Tuning an antibody against a pentapeptide repeat protein

The target is a pentapeptide repeat-containing protein from Gammaproteobacteria: MRGVRLDGVDLSNASLPGCDLSQASLKGADLKWANLSECRLVSADFSGADLFHANLDLGTLDNGRFIKAQMFGANLNEVQALNVDFSGAFMKDIAMEEGDFSGSTFHHSFMLRAVLISSRLQDSQFYEAVLTGSALEEADFSRASITHSLLNGARMDNSLFSETDLQDSRFVNAVVTGADFSGARNIPPHLQEMIERE

The starting antibody Fv, with heavy (HC) and light (LC) chains each numbered sequentially, is: VH: EVQLVESGGGLVQPGGSLRLSCAASGFTLSYYYMHWVRQAPGKGLEWVAGIIPEVDLTYYADSVKGRFTISADTSKNTAYLQMNSLRAEDTAVYYCARSERPGAGEFDYWGQGTLVTVSS VL: DIQMTQSPSSLSASVGDRVTITCRASQDINRYLAWYQQKPGKAPKLLISWDNDLASGVPSRFSGSGSGTDFTLTISSLQPEDFATYYCQQLYSYQKTFGQGTKVEIK

Predicted starting complex, target first:
Amino acid sequence: MRGVRLDGVDLSNASLPGCDLSQASLKGADLKWANLSECRLVSADFSGADLFHANLDLGTLDNGRFIKAQMFGANLNEVQALNVDFSGAFMKDIAMEEGDFSGSTFHHSFMLRAVLISSRLQDSQFYEAVLTGSALEEADFSRASITHSLLNGARMDNSLFSETDLQDSRFVNAVVTGADFSGARNIPPHLQEMIERE
Amino acid sequence: EVQLVESGGGLVQPGGSLRLSCAASGFTLSYYYMHWVRQAPGKGLEWVAGIIPEVDLTYYADSVKGRFTISADTSKNTAYLQMNSLRAEDTAVYYCARSERPGAGEFDYWGQGTLVTVSS
Amino acid sequence: DIQMTQSPSSLSASVGDRVTITCRASQDINRYLAWYQQKPGKAPKLLISWDNDLASGVPSRFSGSGSGTDFTLTISSLQPEDFATYYCQQLYSYQKTFGQGTKVEIK
Repeated sequence: MRGVRLDGVDLSNASLPGCDLSQASLKGADLKWANLSECRLVSADFSGADLFHANLDLGTLDNGRFIKAQMFGANLNEVQALNVDFSGAFMKDIAMEEGDFSGSTFHHSFMLRAVLISSRLQDSQFYEAVLTGSALEEADFSRASITHSLLNGARMDNSLFSETDLQDSRFVNAVVTGADFSGARNIPPHLQEMIERE
Repeated sequence: EVQLVESGGGLVQPGGSLRLSCAASGFTLSYYYMHWVRQAPGKGLEWVAGIIPEVDLTYYADSVKGRFTISADTSKNTAYLQMNSLRAEDTAVYYCARSERPGAGEFDYWGQGTLVTVSS
Repeated sequence: DIQMTQSPSSLSASVGDRVTITCRASQDINRYLAWYQQKPGKAPKLLISWDNDLASGVPSRFSGSGSGTDFTLTISSLQPEDFATYYCQQLYSYQKTFGQGTKVEIK
């Protein structure tokens, strides 16, 4: 099924575990509750797709596009997702545990209560992203850019923010116990105070 | 059906205050971004303020920062614009608008506007 | 603030003409630009969503193009109902600034 064009198709509740949809176009497709566990989705385009509660766990998403995708409650646990574009995606309550999202882009994403526990987000980019109440415990944001973004109430226990740019981001009521900010840039004053109280 | 209805406009003297309301129906306000945009007579559109009600985040244009306050009451499905220290250049039709939650920001629904006139 | 400059500020055209309107951002705004149409006494109406996507119910004669700093709205064959003022709006930052507008008038 590589390279197929499935734009706008109804694949809601489809069961396609272990599929190869690399380079496929699924723009605007209905994938609500679809099972795409363990799929190869390299360079696939899900822009504008509805992935409400879709399961993509254990898959390979490298170079994929999820621009403006609806991903409420989707499962991306344990994916490899290098250099993926999630710009403008609705990612409330998304599961992204133990995945590798290095180099990925999350500009304008809505990630309220997203779960990123133990994930790799090295060299990733967040601009005007909402990460309020997210679970970031043990996540690696080394060299990421997290700017003009909202991380109020985020749990950042034992996470890495080494060499991370934090310009104009907000961390009110965040938990920073054990988090590493070595070489972080543009640390907001209220976050600096929280770090110093550790 | 999605509707936005502004109210609270009127005539006010310079230095005065006015509170605009934007009553939303057909959608849950806390799931969207809400904005105020104004248009002076014969002029273009000027974005004034925005709020993300679910996370209580507010932003303002430099021209109104410190004088205007945007807020939302999610229990009443209503956004507000408190305008203080009003000036003649604040005279405009004030629109409320919503934008999609996934950060995109385009304003897909607008109200009909309410006129604010600041004149002695 | 990101400044948006539209060109031209006004133009005259005939029904059936191809019309182009440009919008330039003061910095790279990626794909985050929208276009609106406004008729006198009415609220603006969305024409083009960000990433140059045509808004629902908008005729296919309207199209958007460009990214980065330079964007174009095109009306391929102007219709009588298209005489209006058009605005671009950057969506890159939370301060959603507009261009100054382009008035399209009947020749």

Every structure and outcome here comes from computation, not from an assay.

Do HC valine 55 to leucine and LC arginine 31 to threonine push predicted affinity up or down? Result: down. HC Val55 packs against target Thr132 and Leu150, while LC Arg31 sits near the like-charged target Arg65. The variant has no reliable pose, so the contacts cannot tell us which mutation is responsible.

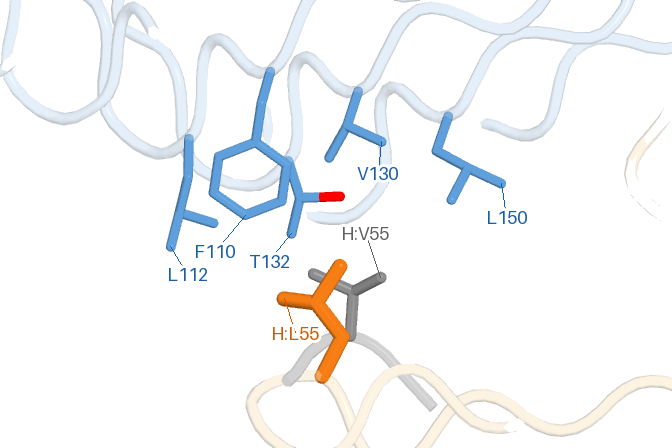
HC valine 55 to leucine near target Thr132 and Leu150, with the old side chain gray, the new one orange and target residues blue. Here and below, any dashes link polar atoms that lie close in one sampled model; the text counts only contacts that most of the models share.

How does a variant with HC arginine 101 to glutamate and LC aspartate 53 to tyrosine compare with the parent sequence? Result: its predicted affinity falls far short. HC Arg101 lies against target Phe90 and Phe110, near Lys92, and LC Asp53 forms a salt bridge with target Lys68. Losing that packing or that charge pair may hurt, but the new pose is too uncertain to say.

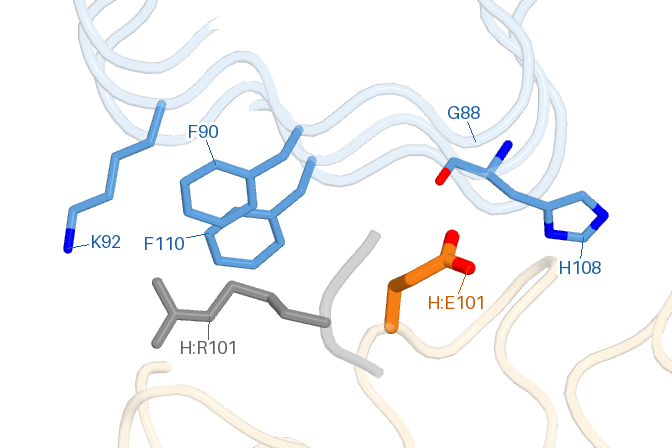
HC arginine 101 to glutamate, laid onto the earlier pose, near target Phe90, Lys92 and Phe110.

What would you anticipate for binding from LC serine 93 to phenylalanine? Result: a steep predicted decline. This CDR-L3 serine only grazes target Tyr127 and Glu128. No dependable pose emerges with phenylalanine, perhaps because the loop cannot accommodate the ring.

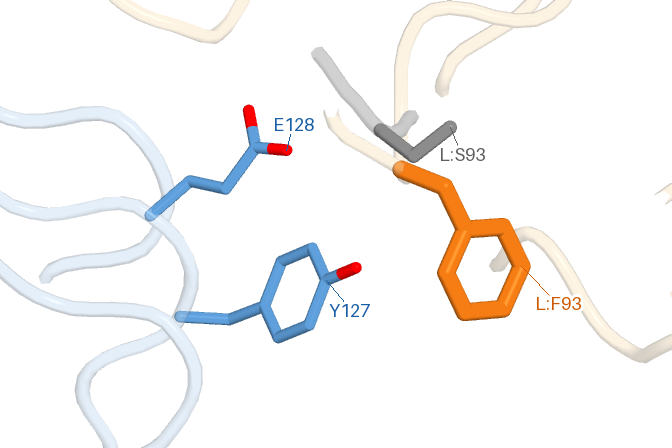
LC serine 93 to phenylalanine, with target Tyr127 and Glu128.

Would LC arginine 31 to proline plus LC tyrosine 92 to tryptophan make a stronger or weaker binder? Result: stronger, by prediction. Proline makes no lasting target contact but removes the positive charge near target Arg65. Tryptophan keeps tyrosine's backbone hydrogen bond to target His108 and its packing on Tyr127, adding packing on His107 and His108 and a hydrogen bond to Tyr127. Less repulsion and a broader ring could both help. The pair joins the parent sequence.

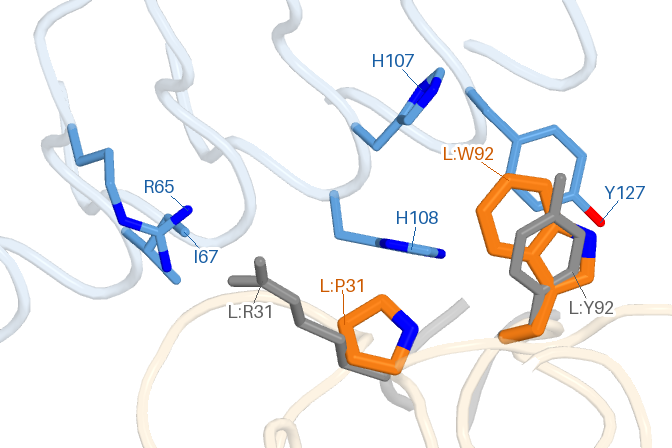
LC tyrosine 92 to tryptophan and arginine 31 to proline, with target Arg65, His107, His108 and Tyr127.

Does HC arginine 101 to tyrosine move predicted affinity up or down? Result: down. In the current parent sequence, this arginine just brushes target Gln70 and Phe90. Tyrosine packs on target Lys68, but HC Val55 loses target Thr132 and LC Tyr32 loses target His108. Other contacts form too, so the rearrangement seems to cost more than it returns.

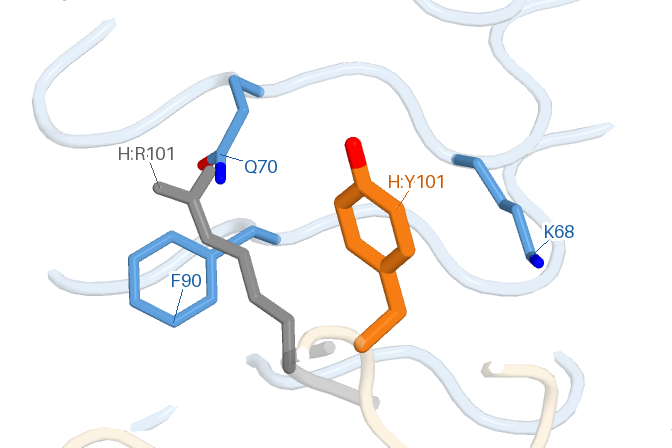
HC arginine 101 to tyrosine, with target Lys68, Gln70 and Phe90.

How does HC glycine 103 to serine compare with the parent sequence in predicted affinity? Result: it matches closely. Glycine makes only glancing contact with target His108, whereas serine hydrogen bonds to His108 and Glu128. Meanwhile, LC Tyr94 loses its bond to the target Glu128 backbone, so gains and losses may cancel. Glycine stays.

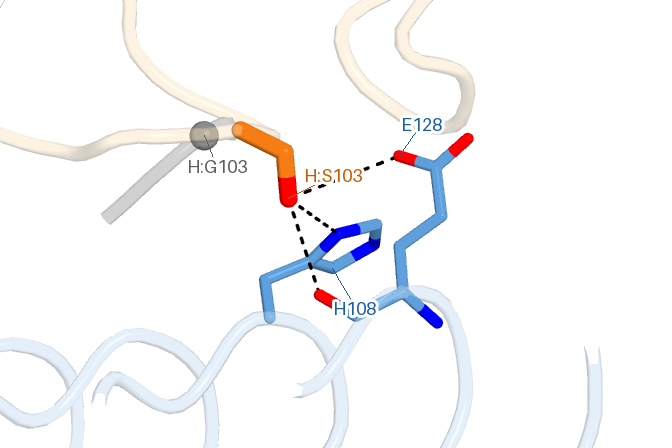
HC glycine 103 to serine, with target His108 and Glu128.

If you tried LC serine 93 to leucine, what would you expect? Result: a large drop in predicted binding. Serine's light touch on target Tyr127 and Glu128 gives way to a complex that cannot be placed reliably. As with phenylalanine, a bulky hydrophobic group seems a poor fit here.

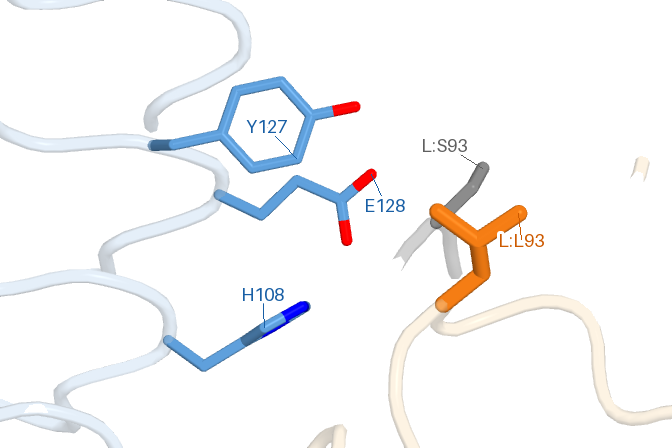
LC serine 93 to leucine, with target His108, Tyr127 and Glu128.

Would you call HC isoleucine 52 to tyrosine a stronger or weaker binder? Result: much weaker, as modelled. This CDR-H2 isoleucine hardly meets target Phe110, and the variant yields no trustworthy pose. So slight a contact does not explain the loss, though tyrosine might disturb the loop carrying HC Glu54 and Val55.

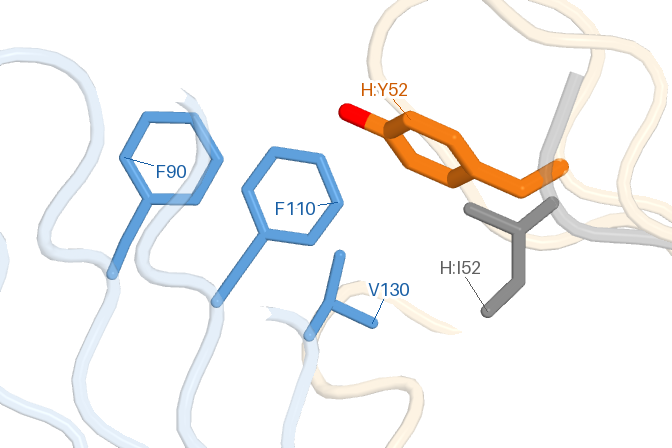
HC isoleucine 52 to tyrosine, laid onto the earlier pose, with target Phe90, Phe110 and Val130.

Which way do HC glutamate 106 to methionine and LC serine 93 to threonine push predicted affinity? Result: sharply down. HC Glu106 forms a salt bridge with target Lys68, which neutral methionine cannot do. Threonine adds a branch beside target Tyr127 and Glu128. Either could be costly, and no convincing pose is available to separate them.

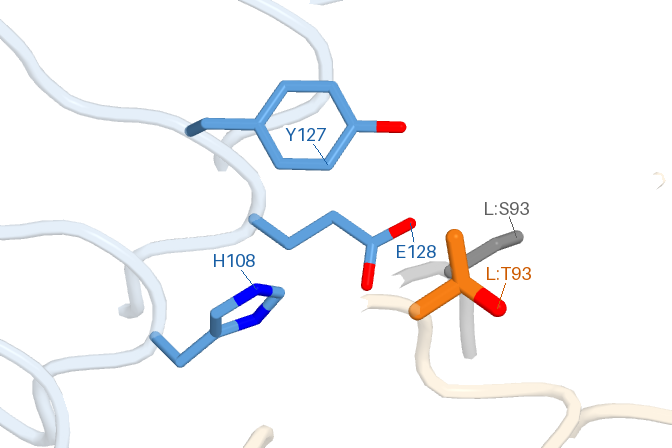
LC serine 93 to threonine, with target His108, Tyr127 and Glu128.

How does LC tyrosine 94 to arginine measure up against the parent sequence? Result: it far outperforms it in predicted affinity. Arginine preserves tyrosine's packing and backbone-mediated hydrogen bonds with target Glu128, and also bonds to the backbone of target His148. Its long, positive side chain plausibly suits a spot with an acidic neighbor and backbone carbonyls. Elsewhere, HC Gly103 gains a backbone-to-backbone bond with target His108, LC Tyr32 bonds to target Ser87, and LC Trp50 packs on target Gly88. The mutation is carried forward.

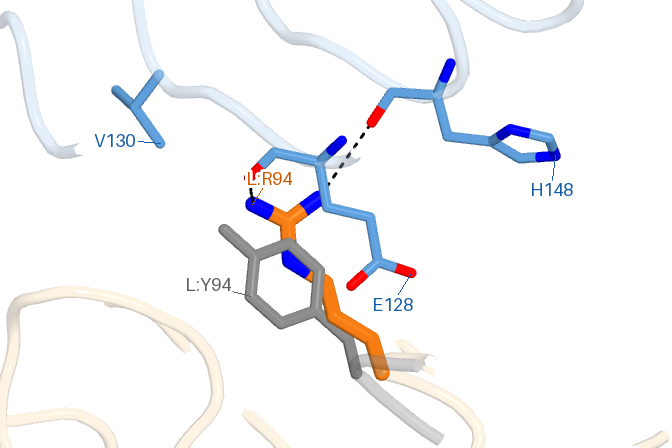
LC tyrosine 94 to arginine, with target Glu128, Val130 and His148.

What would you anticipate from changing LC tryptophan 92 back to tyrosine? Result: a decline in predicted binding. Tyrosine retains the backbone bond to target His108 and the packing on Tyr127, but gives up packing on both histidines, His107 and His108. HC Gly103 also loses its bond to the target. This single mutation shows that tryptophan contributes in its own right, probably through its larger ring.

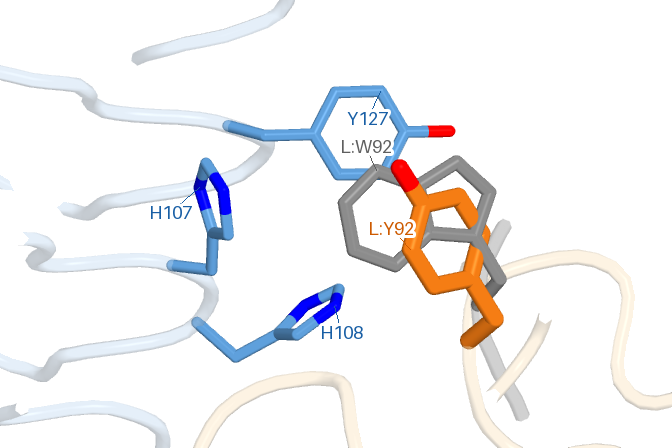
LC tryptophan 92 to tyrosine, with target His107, His108 and Tyr127.

Would LC tyrosine 32 to lysine with LC tryptophan 92 to leucine give a stronger or weaker binder? Result: a far weaker one, by prediction. LC Tyr32 bonds to target Ser87 and packs on His108, while lysine merely skims them. Leucine keeps only the backbone bond to target His108, losing tryptophan's packing. Together, the mutations strip the aromatic cover from this patch, a likely reason for the drop.

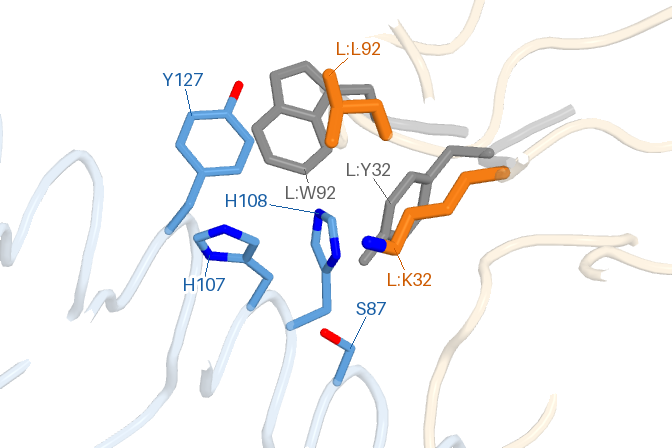
LC tryptophan 92 to leucine and tyrosine 32 to lysine, with target Ser87, His107, His108 and Tyr127.

Does HC proline 102 to phenylalanine send predicted affinity up or down? Result: down. This CDR-H3 proline nestles against target Gly88, Ala89 and Phe90, but phenylalanine packs only on Phe90. The compact ring appears to fit this stretch better, and may also steady the loop.

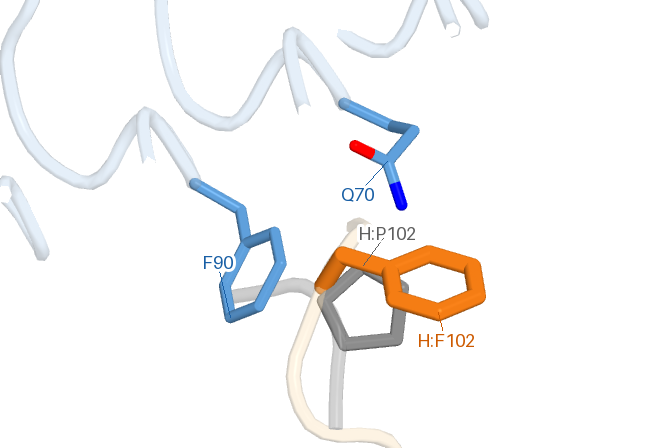
HC proline 102 to phenylalanine, with the old binder laid onto the new pose, near target Gln70 and Phe90.

How does a variant with HC proline 102 to aspartate and LC serine 93 to aspartate compare with the parent sequence? Result: it falls well short in predicted affinity. HC Asp102 loses proline's packing and only brushes target Gly88 and His108. LC Asp93 gains a hydrogen bond to target Tyr127 but puts negative charge beside Glu128. The pose shifts, and HC Gly103 and LC Trp50 lose contacts. Lost packing and repulsion may both contribute.

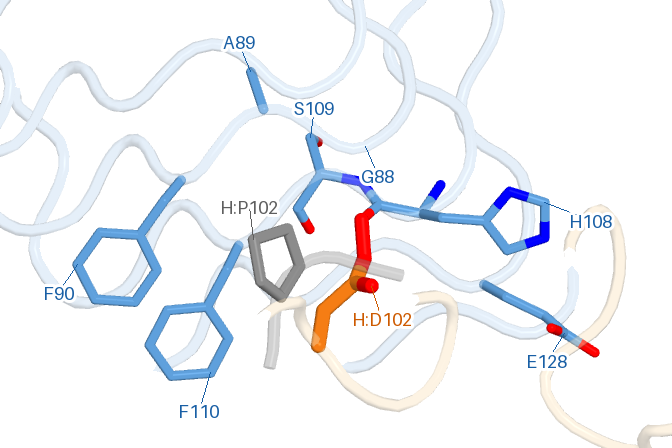
HC proline 102 to aspartate, with target Gly88, Ala89, Phe90 and His108.

What outcome would you expect from HC glycine 103 to proline? Result: a major decline in predicted binding. Glycine's backbone bond with target His108 disappears, leaving faint contact with His108 and Phe110, and LC Trp50 comes off target Ser87 and Gly88. Since serine was tolerated earlier, the likely problem is proline's rigid backbone and missing amide hydrogen.

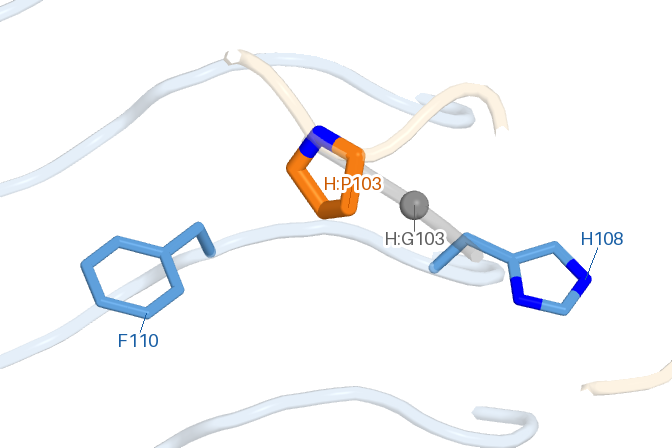
HC glycine 103 to proline, with target His108 and Phe110.

The best design overall carries three LC mutations: arginine 31 to proline, tyrosine 92 to tryptophan and tyrosine 94 to arginine. It is predicted to bind far better than the start, with a confidently modelled interface.

Its sequence is: VH: EVQLVESGGGLVQPGGSLRLSCAASGFTLSYYYMHWVRQAPGKGLEWVAGIIPEVDLTYYADSVKGRFTISADTSKNTAYLQMNSLRAEDTAVYYCARSERPGAGEFDYWGQGTLVTVSS VL: DIQMTQSPSSLSASVGDRVTITCRASQDINPYLAWYQQKPGKAPKLLISWDNDLASGVPSRFSGSGSGTDFTLTISSLQPEDFATYYCQQLWSRQKTFGQGTKVEIK

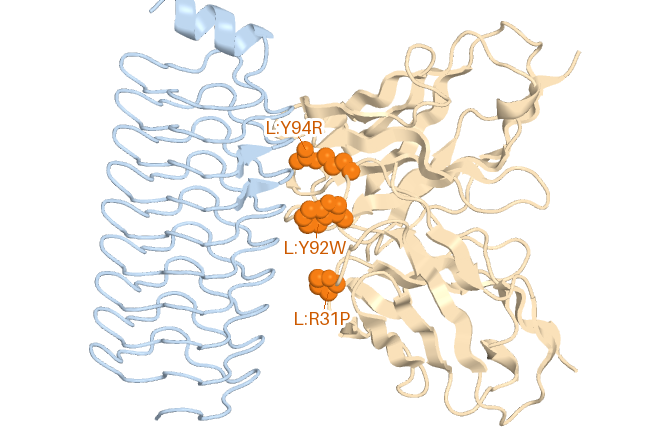
The final complex, with the target pale blue, the binder pale orange and side chains that differ from the start as orange spheres.

For this target, the predictions favor a broad aromatic at LC 92, covering target His107, His108 and Tyr127, and arginine at LC 94, reaching target Glu128 and the His148 backbone. LC Tyr32 and Trp50 add aromatic contact around target Ser87. In CDR-H3, they favor arginine at 101, compact proline at 102 against target Gly88 to Phe90, and glycine or serine at 103. HC Val55 supplies hydrophobic packing on target Thr132 and Leu150. Acidic residues meet the target's positive charges, although none is tested alone: HC Glu54 pairs with Lys92, HC Glu106 with Lys68, and LC Asp51 with Arg65.

The predictions argue against bulk at LC 93, tyrosine at HC 52 or 101, replacing HC Pro102, and proline at HC 103. More tentatively, they discourage like charges beside target Arg65 or Glu128.